Substitutions in a minibinder against glutathione S-transferase

The target is a glutathione S-transferase from Liliopsida.

Target sequence: FIAHEQKRDQHQSSKQHGGPTMAEKGVKVFGMWASPMAIRVEWALRLKGVGYEYVDEDLASKSDALLRHNPVTKKVPVLVHDGKPIAESTIIVEYIDEAWKDGYPIMPADPYDRAQARFWARFADDKVNAYALSVQ

Starting binder sequence: MSEAAVYTLLSIIAQIIYLAFLRRRRRSSPEEAAEVVRRYREAKEAALDEDPERVLEIIRELL

Modelled complex:
Amino acid sequence: FIAHEQKRDQHQSSKQHGGPTMAEKGVKVFGMWASPMAIRVEWALRLKGVGYEYVDEDLASKSDALLRHNPVTKKVPVLVHDGKPIAESTIIVEYIDEAWKDGYPIMPADPYDRAQARFWARFADDKVNAYALSVQ
Amino acid sequence: MSEAAVYTLLSIIAQIIYLAFLRRRRRSSPEEAAEVVRRYREAKEAALDEDPERVLEIIRELL
């Protein structure tokens, strides 16, 4: 409860100046520096011109915040937008495209083109996962 | 070119950078590990800055 007054003061001060990105208020990405799935989310946000705070997780010691925002799979990436968590990188990318419609378009409008985009993205992900397993 | 290509290209490019990193990391000595990580971070930042020539340069060095 002591933190309540300190949280209010810290939230109201200009804490954004020290961050690695020029974060837009209410947009946070939980990721891992090597994860291509997390990079995909960052690219989508940058294409939309949306700043974000990036939290780099240690997957051997996941933060309490990550576990609260994604208790089901406990994986990165997670986008937290205005306190609301979205998990799974391709779901997050489609969410970003819908939430910031005025930015650079990521998904096509035509239903067939949308289906094709999802198919080939999944195909590429499946091929990379198969390769990664084969070299372990 | 359809807009479908943007969504798919973002997915493919991220995976190509990651594959180059995995292949180089497997060939690297412990002494080289920090440099390999630094190159991967550079490729990630170059891609985020939409600099494809820099991305290709780093991928070539990782391979």

All structures and changes in binding described here are computational predictions, and none has been confirmed by measurement.

The first mutant has methionine in place of the binder's Glu3 and valine in place of Lys44. It is predicted to bind worse than the starting design, which remains the incumbent. Originally, Glu3 rests on target Pro108, while Lys44 lies against target Ile39 and forms a salt bridge with Glu42. Valine cannot make that bridge, a possible cause, but the mutant has no reliable placement from which to judge.

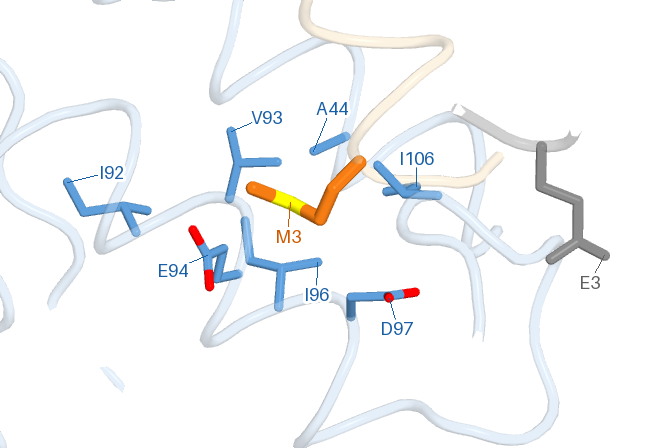
Methionine in place of Glu3, overlaid on the earlier pose near target Val93, Glu94 and Ile106, with the old side chain gray, the new one orange and target residues blue. Only one of the repeated predictions is pictured each time, with dashes for its possible hydrogen bonds; the text follows the consensus of the predictions, so the two can differ.

With leucine in place of Tyr18 and arginine in place of Leu48, the modelled interaction gets weaker. In the incumbent, first-helix Tyr18 covers target Pro36 and Val128, and second-helix Leu48 sits against target Glu42, Trp43 and Arg46. The new pose is uncertain; losing the ring or bringing positive charge near Arg46 could each be costly.

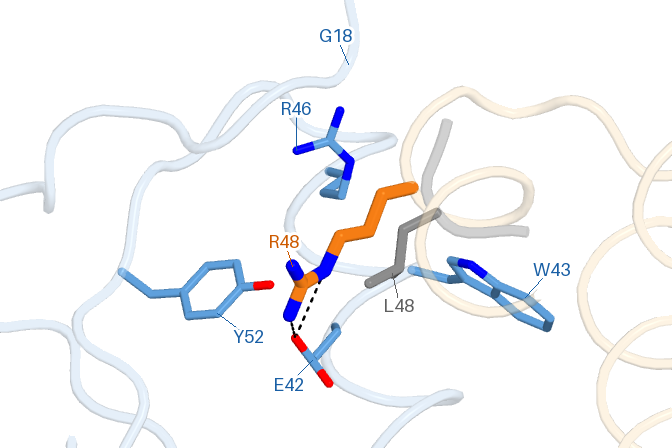
Arginine in place of Leu48, with target Glu42, Trp43 and Arg46.

Predicted affinity falls with phenylalanine in place of Leu10 and aspartate in place of Tyr18, and no dependable pose emerges. Phenylalanine may crowd target Trp43 and Leu47, which Leu10 contacts, while aspartate would put a charge on the nonpolar patch that Tyr18 covers.

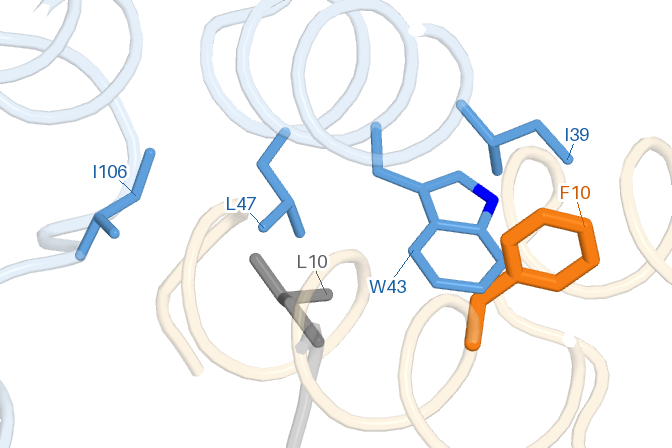
Phenylalanine in place of Leu10, overlaid on the earlier pose near target Trp43 and Leu47.

Lysine in place of Ala4, glutamate in place of Gln15 and valine in place of Leu19 leave predicted affinity about level, and are not kept. Position 4 trades contact with target Ala117 for a salt bridge with Asp113, and Val19 keeps leucine's partners, target Val128 and Tyr131. Gln15 hydrogen-bonds to target Asp125; Glu15 bridges to target Arg40 but brings a like charge close to Asp125. The binder also loses Glu3's contact and Ala47's backbone hydrogen bond to target Trp43, so gains and losses may cancel.

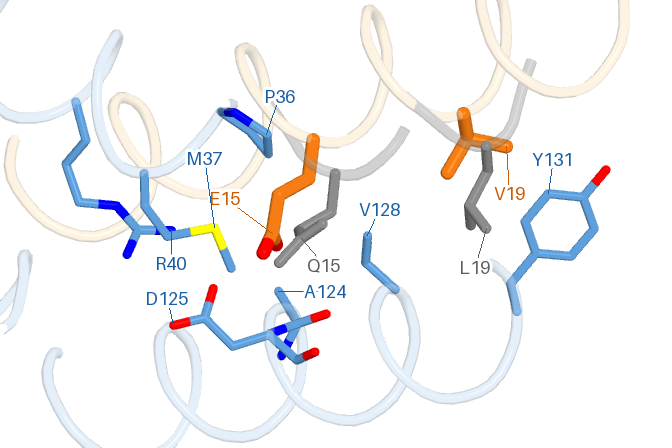
Glutamate in place of Gln15 and valine in place of Leu19, with target Arg40, Asp125, Val128 and Tyr131.

A mutant with alanine in place of Val6, phenylalanine in place of Tyr18 and lysine in place of Arg26 is predicted to bind about as well as the incumbent, which stays. The smaller Ala6 only grazes target Tyr104, and Lys26 retains contact with target Val135. Phe18 still covers target Pro36 and Val128, suggesting that the ring matters more than the hydroxyl.

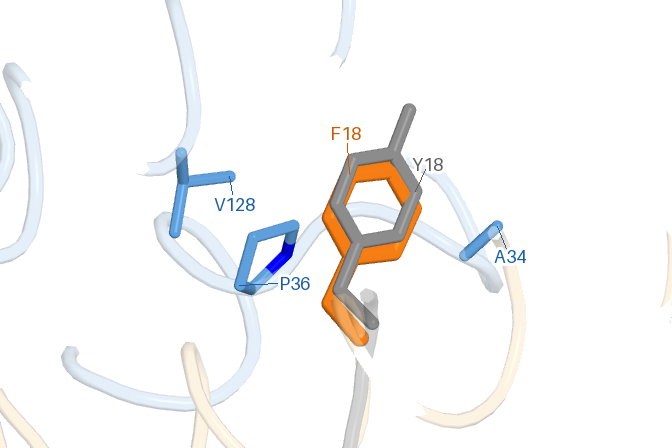
Phenylalanine in place of Tyr18, with target Pro36 and Val128.

Tryptophan in place of Glu3, leucine in place of Ala14 and tyrosine in place of Leu19 bring no clear change in predicted affinity. The pose shifts, perhaps to fit the added bulk. On the target, position 3 moves from Pro108 to Ile106, position 14 keeps Ile39 but leaves Pro36 and Trp43, and position 19 exchanges Tyr131 for Ala132. Binder Tyr7 gains target Arg40 but loses Ile106 and Met107. The incumbent stands.

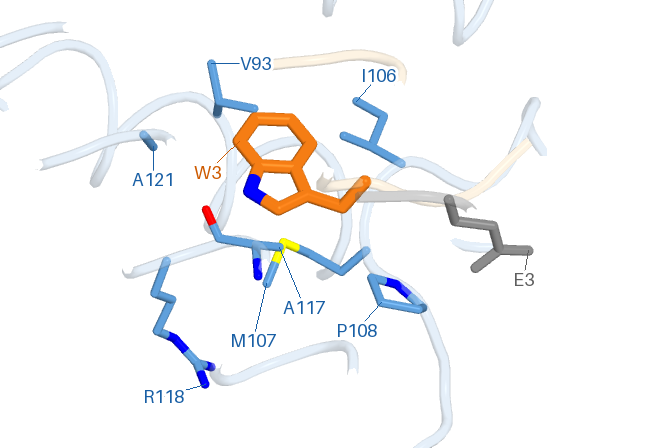
Tryptophan in place of Glu3, with the old binder overlaid on the new pose near target Ile106 and Pro108.

The modelled interaction is little changed by tyrosine in place of Phe21 and lysine in place of Arg26, and neither is retained. Their respective contacts with target Trp33 and Val135 become marginal, which suggests that these contribute little.

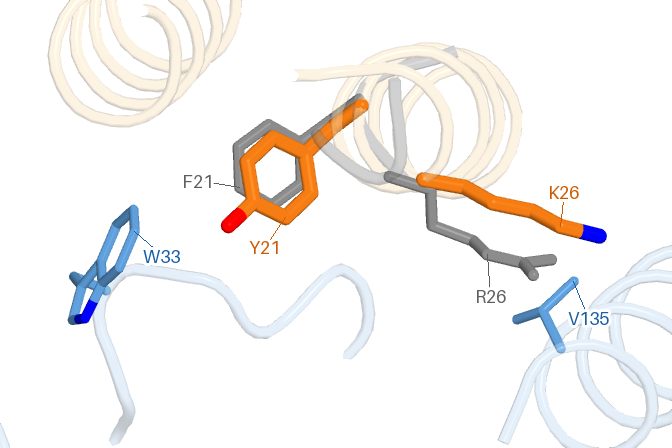
Tyrosine in place of Phe21 and lysine in place of Arg26, with target Trp33 and Val135.

The mutant with leucine in place of Ala14, phenylalanine in place of Ala47 and arginine in place of Leu48 is predicted to bind more weakly. Its placement is unreliable. All three original residues contact target Trp43, so enlarging them together may crowd that ring. Leu14 was tolerated earlier, which casts more suspicion on the other two.

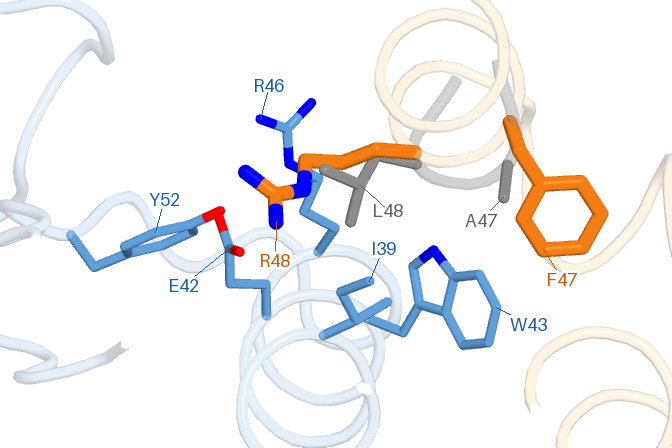
Phenylalanine in place of Ala47 and arginine in place of Leu48, overlaid on the earlier pose near target Trp43 and Arg46.

Alanine in place of Glu3, arginine in place of Tyr7 and glutamine in place of Arg23 lower predicted affinity and leave the pose in doubt. In the incumbent, Glu3 meets target Pro108, Arg23 meets target Tyr131, and Tyr7 nestles among target Val93, Ile106, Met107, Ala117, Arg118 and Ala121. Arginine plausibly suits that mostly nonpolar pocket poorly, though its effect is not isolated.

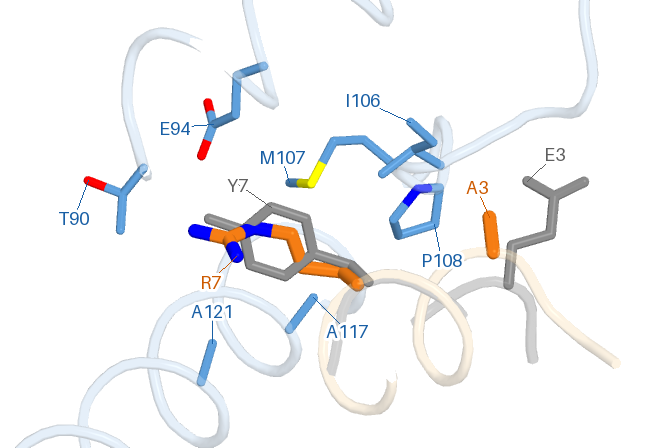
Alanine in place of Glu3 and arginine in place of Tyr7, with target Ile106, Met107, Pro108 and Ala117.

With isoleucine in place of Leu10, phenylalanine in place of Leu19 and serine in place of Leu48, the binder is predicted to bind worse. No trustworthy pose is available. The first two substitutions preserve hydrophobic character, whereas serine removes most of the side chain lying against target Trp43, making it a likely culprit.

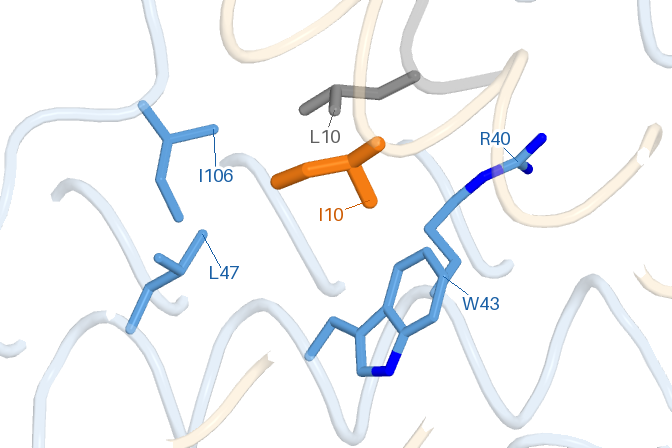
Isoleucine in place of Leu10, with target Trp43 and Leu47.

The modelled interaction gets weaker with threonine in place of Tyr40, valine in place of Arg41 and lysine in place of Leu48. Binder Tyr40 and Arg41 originally lie against target Trp33, and Tyr40 hydrogen-bonds to the backbone of target Ala34. Shorter side chains probably cannot reach these partners, but the pose is uncertain and Leu48 is lost too.

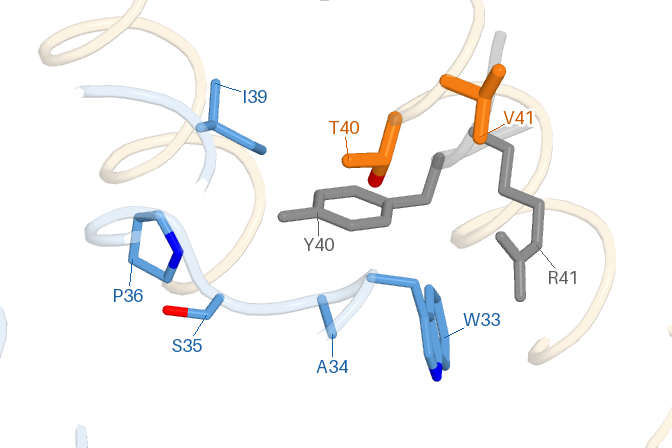
Threonine in place of Tyr40 and valine in place of Arg41, overlaid on the earlier pose near target Trp33 and Ala34.

Predicted affinity holds about steady with phenylalanine in place of Leu19, lysine in place of Glu45 and methionine in place of Ala47, so the incumbent remains. Phe19 keeps target Tyr131 but loses Val128, and position 45 makes no stable contact either way. Met47 still meets target Trp43 and reaches Ile39, perhaps offsetting the lost backbone hydrogen bond.

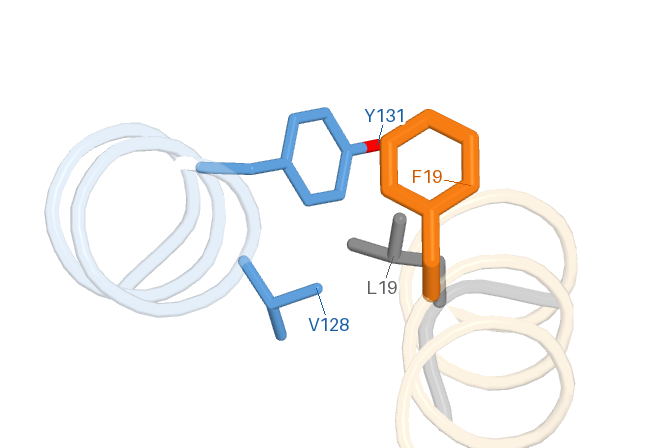
Phenylalanine in place of Leu19, with target Val128 and Tyr131.

Isoleucine in place of Glu3, glutamate in place of Leu10 and lysine in place of Leu19 give a mutant predicted to bind more weakly. Its pose is unresolved. Both leucines occupy hydrophobic sites, by target Trp43 and Leu47 and by Val128 and Tyr131, where burying a charge is likely to be costly.

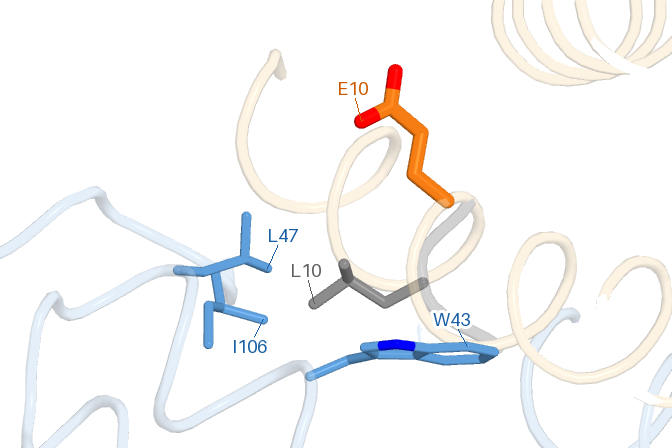
Glutamate in place of Leu10, with target Trp43, Leu47 and Ile106.

Predicted affinity falls with aspartate in place of Thr8 and lysine in place of Leu48, again without a reliable pose. Thr8 only brushes target Ala117 and Trp120. Aspartate could disturb the helix there, but the loss of Leu48 from target Trp43 is a feature shared with several other weakened mutants.

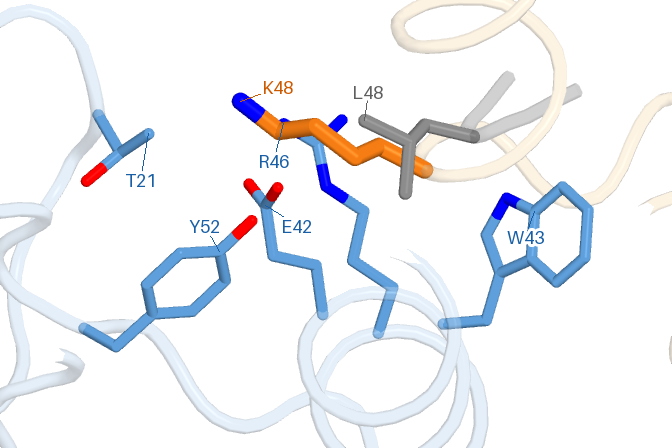
Lysine in place of Leu48, overlaid on the earlier pose near target Glu42, Trp43 and Arg46.

With lysine in place of Ala4, isoleucine in place of Leu10 and alanine in place of Arg26, the modelled interaction gets much stronger, and this mutant becomes the incumbent. Lys4 forms the salt bridge with target Asp113, Ile10 keeps target Trp43 while exchanging Leu47 for Ala44, and Ala26 gives up target Val135. The binder's loop residue Glu50 gains a hydrogen bond to Trp43, as Ala47's bond and Glu3's contact disappear. Charge pairing and a better fit around Trp43 may both help. However, Lys4 and Ile10 each appeared earlier in mutants with no gain, so no single substitution can take the credit.

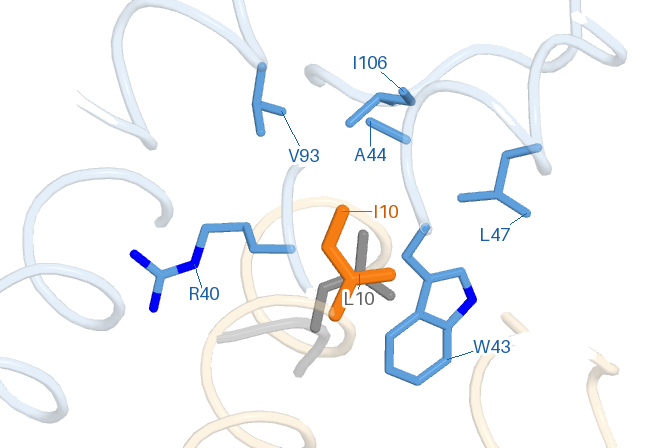
Isoleucine in place of Leu10, with target Trp43, Ala44 and Leu47.

Isoleucine in place of Leu19 and aspartate in place of Glu50 make little difference to predicted affinity and are not carried forward. Ile19 contacts target Val128 as well as Tyr131, while the shorter Asp50 loses the hydrogen bond to target Trp43. Either that bond matters little or the added packing compensates.

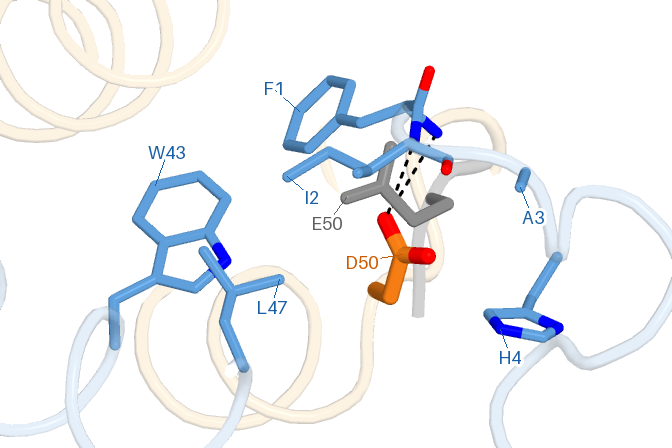
Aspartate in place of Glu50, with target Trp43 and Leu47.

The mutant with isoleucine in place of Leu48 and lysine in place of Glu50 is predicted to bind far worse than the incumbent. Ile48 retains target Trp43 and Arg46 but loses Glu42, and Lys50 rests on target Leu47 instead of bonding to Trp43. Since that bond was just lost without a net penalty, the altered shape at 48 or the reversed charge at 50 is a likelier cause.

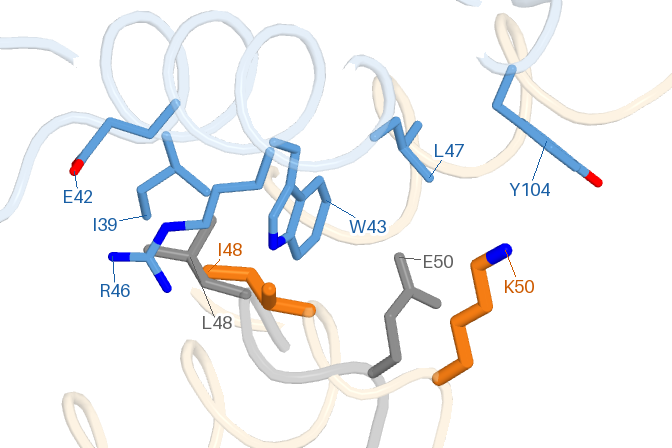
Isoleucine in place of Leu48 and lysine in place of Glu50, with target Glu42, Trp43, Arg46 and Leu47.

Predicted affinity rises with serine in place of Thr8 and leucine in place of Arg23, and both are kept. Ser8 settles against target Ala117 and Leu23 against target Tyr131, where their predecessors made only glancing contact. Binder Gln15 also gains target Ala124. A smaller residue at 8 may let the helix sit closer, and leucine suits an aromatic face, but their contributions cannot be separated.

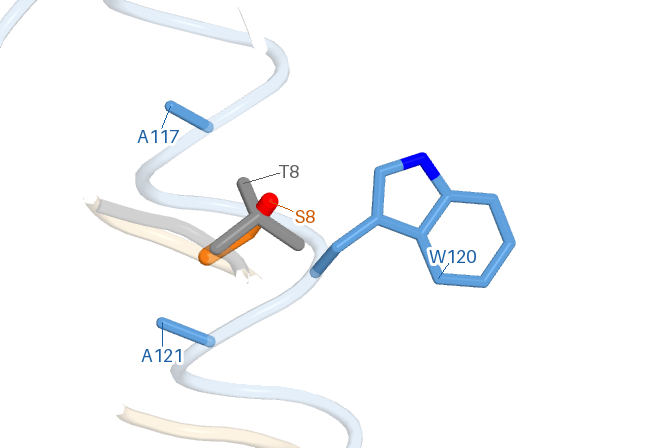
Serine in place of Thr8, with target Ala117, Trp120 and Ala121.

This mutant, carrying Lys4, Ser8, Ile10, Leu23 and Ala26, is the best design overall. It has a confidently modelled interface and is predicted to bind far more tightly than the starting design.

Final binder sequence: MSEKAVYSLISIIAQIIYLAFLLRRARSSPEEAAEVVRRYREAKEAALDEDPERVLEIIRELL

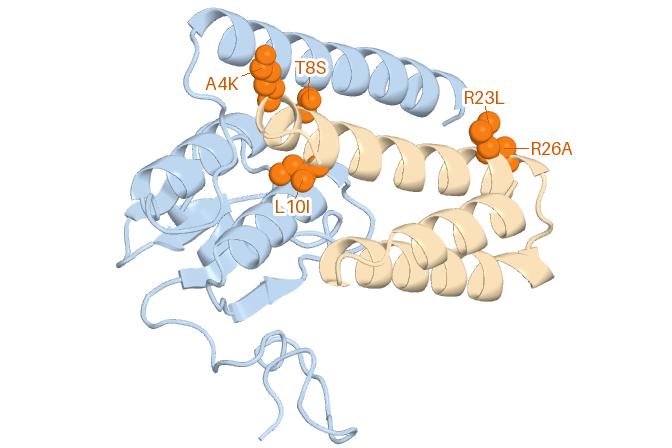
The final complex, with the target pale blue, the binder pale orange and side chains that differ from the start as orange spheres.

For this target, the predictions favor a largely hydrophobic first helix. The best design sets Tyr7 in the pocket around target Ile106 and Met107, Ile10 against target Trp43, an aromatic ring at 18 over target Pro36 and Val128, and Leu23 on target Tyr131. Position 19 accepts various hydrophobic or aromatic residues. Lys4 pairs with target Asp113, Gln15 bonds to target Asp125, and small residues fit at 8 and 26.

On the second helix, the predictions favor keeping Tyr40 by target Trp33 and Ala34, Lys44 and Asp49 paired with target Glu42 and Arg46, and especially Leu48 against Trp43, since every mutant replacing it is predicted to bind worse. They disfavor charges at binder positions 7, 10, 18 and 48, and lysine at 50. Because every mutant combines substitutions, these single-position preferences remain inferences.